The target is a barstar family protein from an unclassified Sphingobacterium.

Target sequence: MKKEIIIDGFAIHNKKSLFEEINRAFMSEEDWEIGESLDAINDILYGGVGTIKGNEPIRLVWKNFEANSELFGLEFTANYYKEKLMHPEVFDTENIQTLLDQLANGKGQTYMDIISEIIAEHPNIELVKA

Starting antibody Fv, with its heavy chain (HC) and light chain (LC) each numbered sequentially: VH: QVQLVQSGAEVKKPGSSVKVSCKASGYNISYYNIHWVRQAPGQGLEWMGWILVFFDATQYNEKFKGRVTITADKSTSTAYMELSSLRSEDTAVYYCAREYHYFDYWGQGTTVTVSS VL: DIQMTQSPSSLSASVGDRVTITCKASQNIGKKLAWYQQKPGKAPKSLISSASTLQSGVPSRFSGSGSGTDFTLTISSLQPEDFATYFCQQYYSALDTFGQGTKVEIK

A model of the two together, with the target as the first chain:
Amino acid sequence: MKKEIIIDGFAIHNKKSLFEEINRAFMSEEDWEIGESLDAINDILYGGVGTIKGNEPIRLVWKNFEANSELFGLEFTANYYKEKLMHPEVFDTENIQTLLDQLANGKGQTYMDIISEIIAEHPNIELVKA
Amino acid sequence: QVQLVQSGAEVKKPGSSVKVSCKASGYNISYYNIHWVRQAPGQGLEWMGWILVFFDATQYNEKFKGRVTITADKSTSTAYMELSSLRSEDTAVYYCAREYHYFDYWGQGTTVTVSS
Amino acid sequence: DIQMTQSPSSLSASVGDRVTITCKASQNIGKKLAWYQQKPGKAPKSLISSASTLQSGVPSRFSGSGSGTDFTLTISSLQPEDFATYFCQQYYSALDTFGQGTKVEIK
């Protein structure tokens, strides 16, 4: 019987509440929380920290997935990249501009597409979009 | 849920224009490409172009460049494809389709017949 | 433009047959390939995305494989409702293109 982890997408309204829900769902056994980054999500899924242990089979149920995909969709992702373009001292703005251009021609990944791809790279995790 | 409903069949003379509508419901049309694809009788699918309203972006198949115009009206959730200088070879069923990485929803098709 | 070449252009088969359709891209498109089914007088219906991901409600007898330039759609045991035309589509490029189609007919 697969271990079941639930992400309550009805509690997610912005990036902050997304990571609050991820911390609740995966890090409740820890006395610390992950930061608000895609790399941190990937680290949780490798099973070195939090409730996932190694390569155990996981059934990940993401409630309200479609609405969350729209929330972190094209507009969110475009603004996410535009903000990074304002900080060339930190970010590779040539690469960020390429990503934004890909969105503009309909071939880019949204923030939720990137999260979905990160999950898909872990074959022990079955994502159930509810 | 997501639905694309197209305007009715058209019969046109060579040299005229046709404008086909595609009304989208169940989602916000600004955030997904809407494509136009046609199919001549007994033939395959031929991509014509797309619009992405959020970026005010369009792309056209070079074959139709100069004759095709794709627009959208956000207030009515409707995309349009206008094909000008019609020829008998333009007789086809015209489809709109939404793209989320691939074409996940299609309109029912609009038959355009070009004859003298 | 990325050219998509399907083969065969048509085939005849019986109920229960295993059917294989191929699609070749003129350049590497990764896994950005979809398969569609179209019945006469109807709009195409998505079967497979990302070369191998089966769409919701599509029977498990349908499968897709491949990456790069060579892709295959397989129907493991053909059913009466599967007699249709099948198209591949690349969505790697902003200039989307389709294969010419494969008509699957009753033998």
């Amino acid at each position: 019987m697969k271990k079941e982890i639930i992400i309550d997408g009805f509690a997610i309204h912005n990036k902050k509440s997304l990571f609050e829900e991820i911390n609740r769902a995966f890090m409740s056994e820890e006395d610390w929380e992950i930061g608000e980054s895609l790399d941190a999500i990937n680290d949780i899924l490798y099973g070195g920290v939090g409730t996932i242990k190694g390569n155990e089979p996981i059934r990940l149920v993401w409630k309200n997935f479609e609405a969350n995909s729209e929330l972190f969709g094209l507009e969110f992702t475009a603004n996410y990249y535009k903000e990074k373009l304002m900080h060339p001292e930190v970010f590779d703005t040539e690469n960020i501009q390429t990503l934004l251009d890909q969105l503009a021609n309909g071939k880019g990944q949204t923030y939720m597409d990137i999260i979905s791809e990160i999950i898909a790279e872990h074959p022990n995790i079955e994502l159930v979009k509810a | 849920q997501v639905q694309l409903v197209q305007s009715g069949a058209e019969v046109k003379k060579p040299g005229s224009s046709v404008k086909v509508s595609c009304k989208a419901s169940g989602y916000n049309i600004s955030y997904y490409n809407i494509h136009w694809v046609r199919q001549a009788p007994g033939q395959g699918l031929e991509w014509m172009g797309w619009i992405l309203v959020f970026f005010d972006a369009t792309q056209y198949n070079e074959k139709f460049k100069g004759r095709v115009t794709i627009t959208a009206d956000k207030s009515t959730s409707t995309a349009y494809m206008e094909l000008s200088s019609l020829r008998s070879e333009d007789t086809a069923v015209y489809y709109c389709a939404r793209e989320y990485h691939y074409f996940d929803y299609w309109g029912q098709g609009t038959t355009v017949t070009v004859s003298s | 433009d990325i050219q998509m070449t399907q083969s065969p252009s048509s085939l005849s088969a019986s109920v229960g047959d295993r059917v294989t359709i191929t699609c070749k891209a003129s350049q590497n498109i990764g896994k950005k390939l979809a398969w569609y089914q179209q019945k006469p007088g109807k709009a195409p219906k998505s079967l497979i995305s990302s070369a191998s991901t089966l769409q919701s409600g599509v029977p498990s007898r349908f499968s897709g494989s491949g990456s790069g330039t060579d892709f295959t759609l397989t129907i493991s045991s053909l059913q009466p409702e599967d007699f249709a035309t099948y198209f591949c589509q690349q969505y790697y490029s902003a200039l989307d293109t389709f294969g010419q189609g494969t008509k699957v007919e009753i033998k």

All structures and effects on binding described here are computed predictions, not measurements.

Could HC F55T weaken the interaction with the target? In the starting design, F55 nestles against the target's L74, L100, L103 and A104. Yes, it is predicted to weaken it greatly. No reliable complex emerges, probably because a small, polar threonine cannot cover this hydrophobic patch as the ring does.

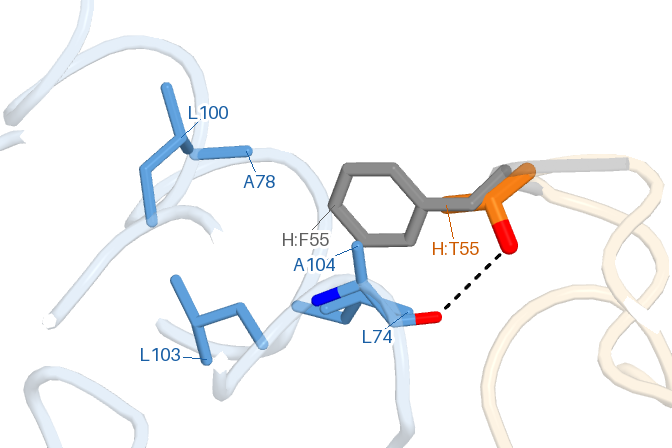
HC F55T near target L74, L100, L103 and A104, with the old side chain gray, the new one orange and the target's residues blue. Each close-up shows one of several predicted models, with close polar atoms joined by dashes; a bond that most other predictions lack is treated as absent in the text.

Is HC N33L+F54S a tighter or a looser binder than the starting design? N33 grazes target N105 and G106, while F54 lies against L74, E75 and A78. Far looser, the model predicts, and the binding position becomes uncertain. Losing the aromatic ring is a plausible cause, but the two replacements cannot be judged separately.

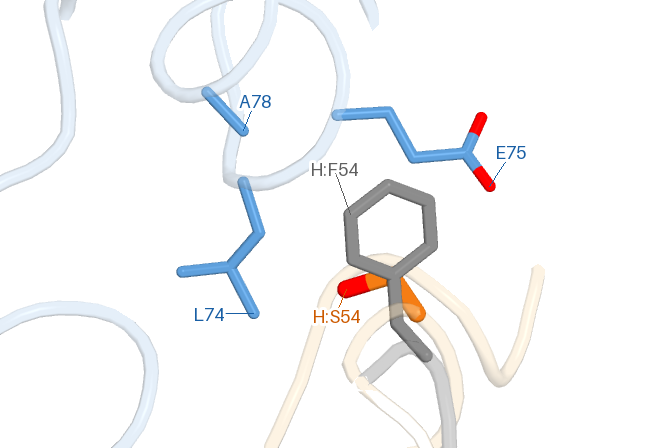
HC F54S with target L74, E75 and A78.

Should we expect LC Y92R to keep, gain or lose binding? Y92 only brushes target K107. It is predicted to lose binding. The model settles on no dependable arrangement, and so faint an original contact does little to explain why.

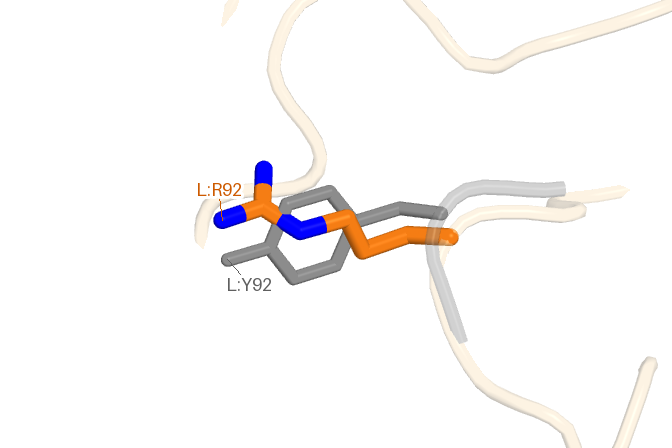
LC Y92R, with no target residue close enough to draw.

Could HC A57N, at an alanine that just reaches target A104, weaken the interaction? Unlikely; it is predicted to strengthen it. N57 hydrogen bonds to target N105 and the backbone of A104, and HC N33 gains a bond to the backbone of N105. The amide appears to reach polar partners that a methyl group cannot use. This variant becomes the running best.

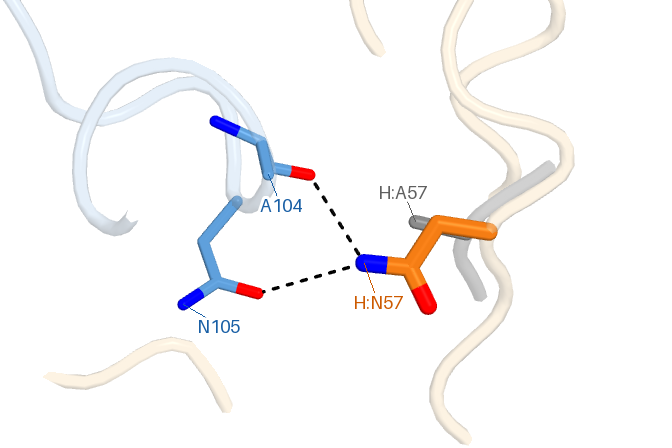
HC A57N with target A104 and N105.

Relative to the running best, is HC L52M tighter or looser? L52 rests against target L74 and A104. Much looser, by prediction, with no convincing complex. Methionine is also hydrophobic, so the inference is that its longer, unbranched shape fits this spot poorly.

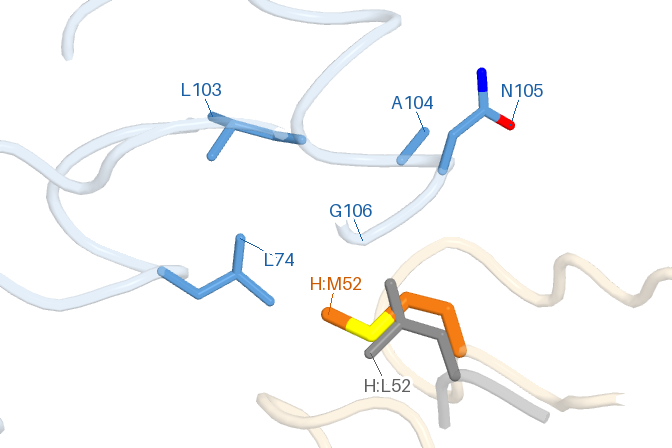
HC L52M with target L74, L103, A104, N105 and G106.

Would HC L52I, at that same contact with target L74 and A104, keep, gain or lose binding? It is expected to lose a great deal, and the model cannot place the antibody reliably. Isoleucine has leucine's size but branches closer to the backbone, which suggests that the exact shape matters.

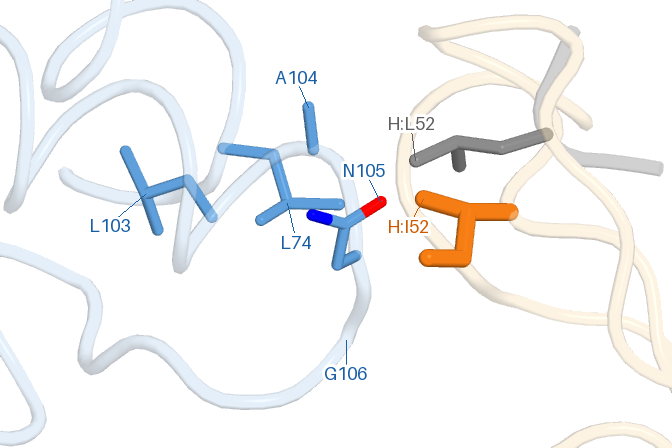
HC L52I with target L74, L103, A104, N105 and G106.

Could HC Y100A + LC A94D weaken the interaction? Y100 leans on target D113 and hydrogen bonds to it, while A94 sits against target N105. Yes, the prediction is weaker binding. A100 makes no lasting contact, whereas D94 still meets N105. The lost grip on D113 is a likely cause, though the added negative charge may also contribute.

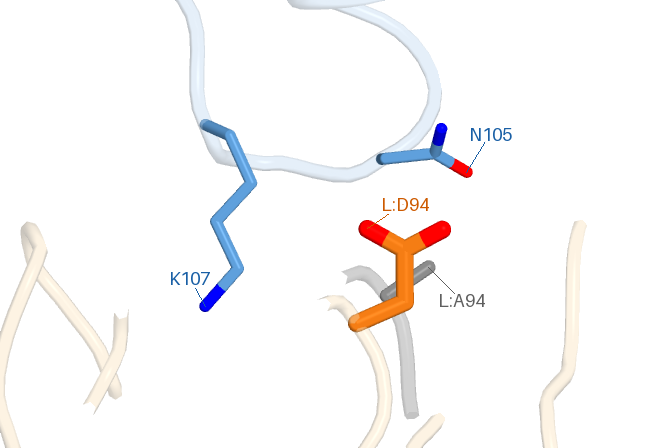
LC A94D with target N105 and K107.

Does HC L52S+Y100N bind more tightly or more loosely than the running best? L52 contacts target L74 and A104, and Y100 holds D113. Far more loosely, in the model, which finds no trustworthy pose. Both replacements shrink a side chain that meets the target, so either could be responsible.

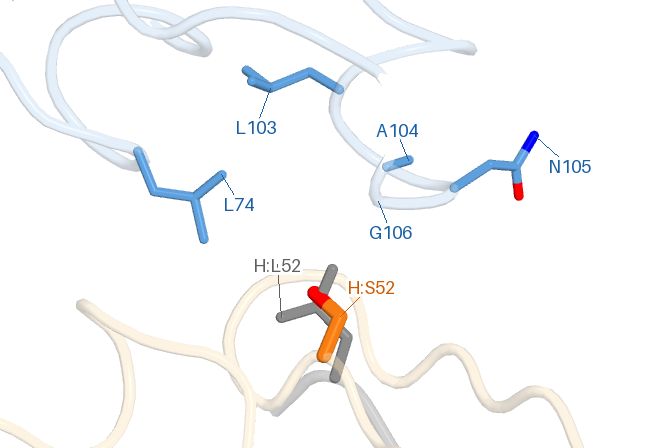
HC L52S with target L74, L103, A104, N105 and G106.

Is HC S30I+L52V expected to keep, gain or lose binding? S30 skims target L74, and L52 presses on L74 and A104. The predicted loss is large, and the complex is again uncertain. Valine in place of leucine may be enough to explain it, given the earlier steps at 52, but S30I is not tested alone.

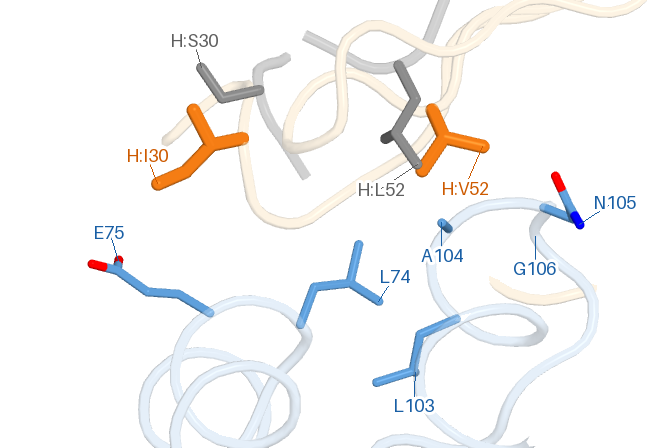
HC S30I+L52V with target L74, E75, L103, A104, N105 and G106.

Could HC S30Q+Y31N weaken the interaction? S30 has only its light touch on target L74, while Y31 lies against L74 and E75 and hydrogen bonds to E75. Unlikely; the model expects it to strengthen it. Q30 just grazes L74 and E75, but N31 sits against target E70 and hydrogen bonds to it and to the backbone of E75. The backbone of HC N28 also bonds to E70, and HC Y32 settles against it.

Elsewhere, HC F54 trades target L74 for A78, HC N33 loses its bond to target N105, and HC E99 loses its salt bridge to target K107. The new network around E70 seems to outweigh these losses, although neither replacement can be credited alone. Both join A57N in the running best.

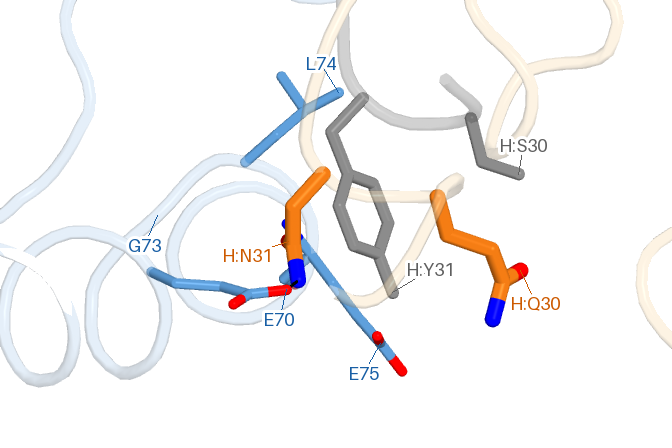
HC S30Q+Y31N with target E70, G73, L74 and E75.

Against this running best, is HC N57G tighter or looser? N57 hydrogen bonds to target N105 and the backbone of A104. Looser, according to the prediction. G57 has no lasting contact, and a new bond from HC N31 to the backbone of target L74 apparently does not compensate. Asparagine outperforms both alanine and glycine here, which points to the value of its amide.

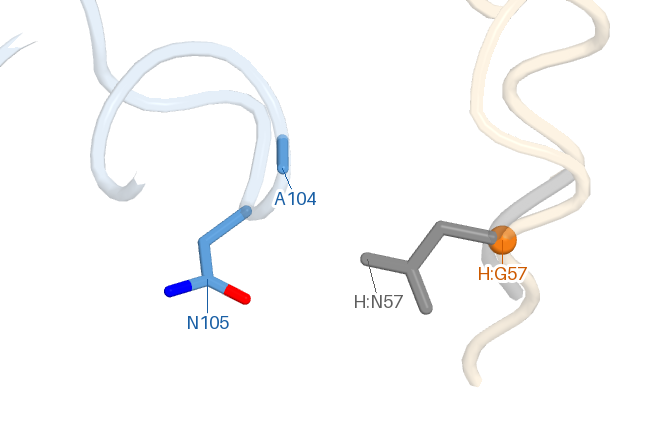
HC N57G with target A104 and N105.

Will HC N33S keep, gain or lose binding? By now N33 merely brushes target G106. It is predicted to gain. S33 has no persistent contact of its own, but its neighbour HC Y32 forms a hydrogen bond to the backbone of target E70. The benefit may be indirect, with the smaller side chain letting the loop settle. N33S is added to the running best.

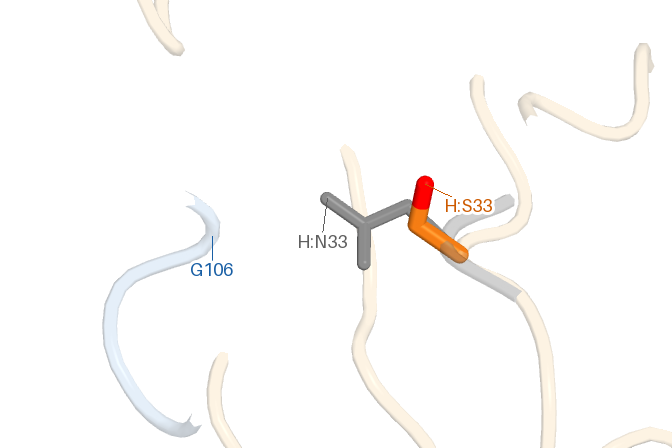
HC N33S with target G106.

Could LC Y92K weaken the interaction? In the running best, Y92 makes no consistent contact with the target. Unlikely; predicted binding stays similar, and the replacement is not kept. K92 finds no partner either. Arginine here lowered predicted binding on the starting design, so positive charge alone is a poor explanation for that loss; the side chain or the changed interface may matter.

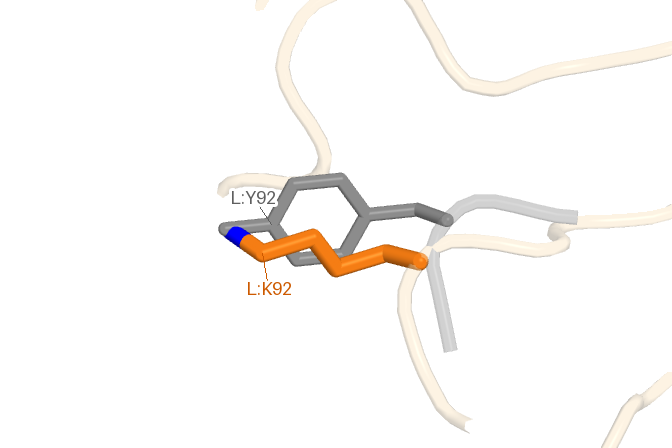
LC Y92K, with no target residue near enough to show.

Is HC L52M+H101G tighter or looser than the running best? L52 still lies against target L74 and A104, and H101 hydrogen bonds to target D113. Far looser, as modelled, with no credible pose. L52M alone had the same effect on an earlier design, so this step says little about H101.

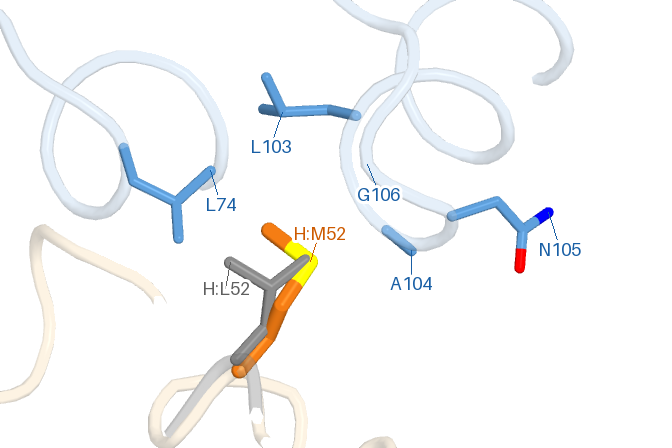
HC L52M with target L74, L103, A104, N105 and G106.

Should LC Y91F keep, gain or lose binding? The backbone of Y91 bonded to target K107 at the start, but the residue now has no regular contact. It is predicted to keep about the same binding. F91 also stays out of contact, so the missing hydroxyl probably has no role at the interface. The running best is unchanged.

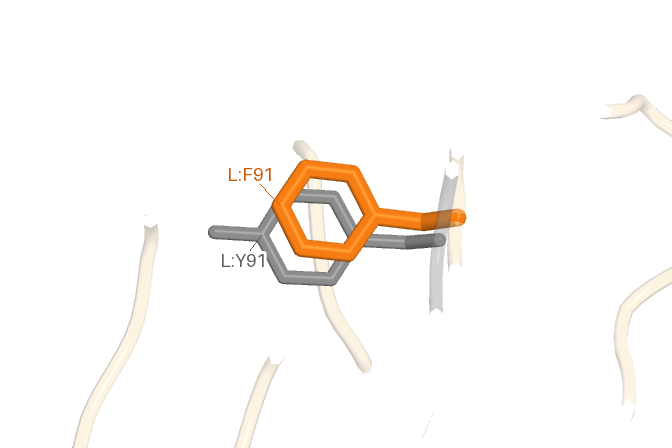
LC Y91F, with no target residue close enough to draw.

The best design overall is HC S30Q+Y31N+N33S+A57N with the original light chain. It forms a confidently modelled complex and is predicted to bind far better than the start.

Its sequence: VH: QVQLVQSGAEVKKPGSSVKVSCKASGYNIQNYSIHWVRQAPGQGLEWMGWILVFFDNTQYNEKFKGRVTITADKSTSTAYMELSSLRSEDTAVYYCAREYHYFDYWGQGTTVTVSS VL: DIQMTQSPSSLSASVGDRVTITCKASQNIGKKLAWYQQKPGKAPKSLISSASTLQSGVPSRFSGSGSGTDFTLTISSLQPEDFATYFCQQYYSALDTFGQGTKVEIK

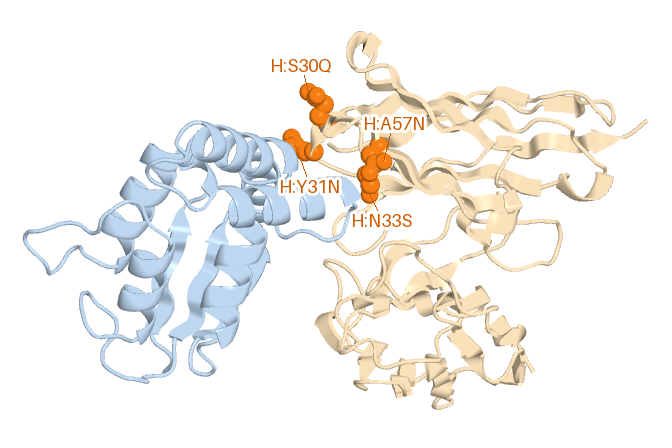
The whole final complex, with the target pale blue, the binder pale orange and the side chains that differ from the start as orange spheres.

The predictions favor a binder whose heavy chain covers the target's helical hydrophobic patch at L74, A78, L100, L103 and A104. That means leucine specifically at HC 52, a large ring at HC 55 and probably another at HC 54, with HC W50 resting on nearby target N105.

Around that core, they favor well-placed hydrogen bonding groups. Asparagine at HC 57 reaches the backbone of target A104. HC N28, N31 and Y32 gather around target E70, with a small serine preferred at HC 33. HC Y100 and H101 hold target D113, and Y100 also meets S69. In the final model, target E66 forms a salt bridge with HC R98 and a hydrogen bond with HC Y105, though HC D104 puts a like charge nearby; none of these three binder positions is tested.

The changes to avoid, by these predictions, are reshaping HC L52, even conservatively, shrinking HC F55 and removing the amide at HC 57. Trimming HC F54 or Y100 also looks risky, though the evidence comes only from paired replacements. The light chain replacements tried offer no predicted gain, and the starting contacts with target K107 appear dispensable once the heavy chain engages E70.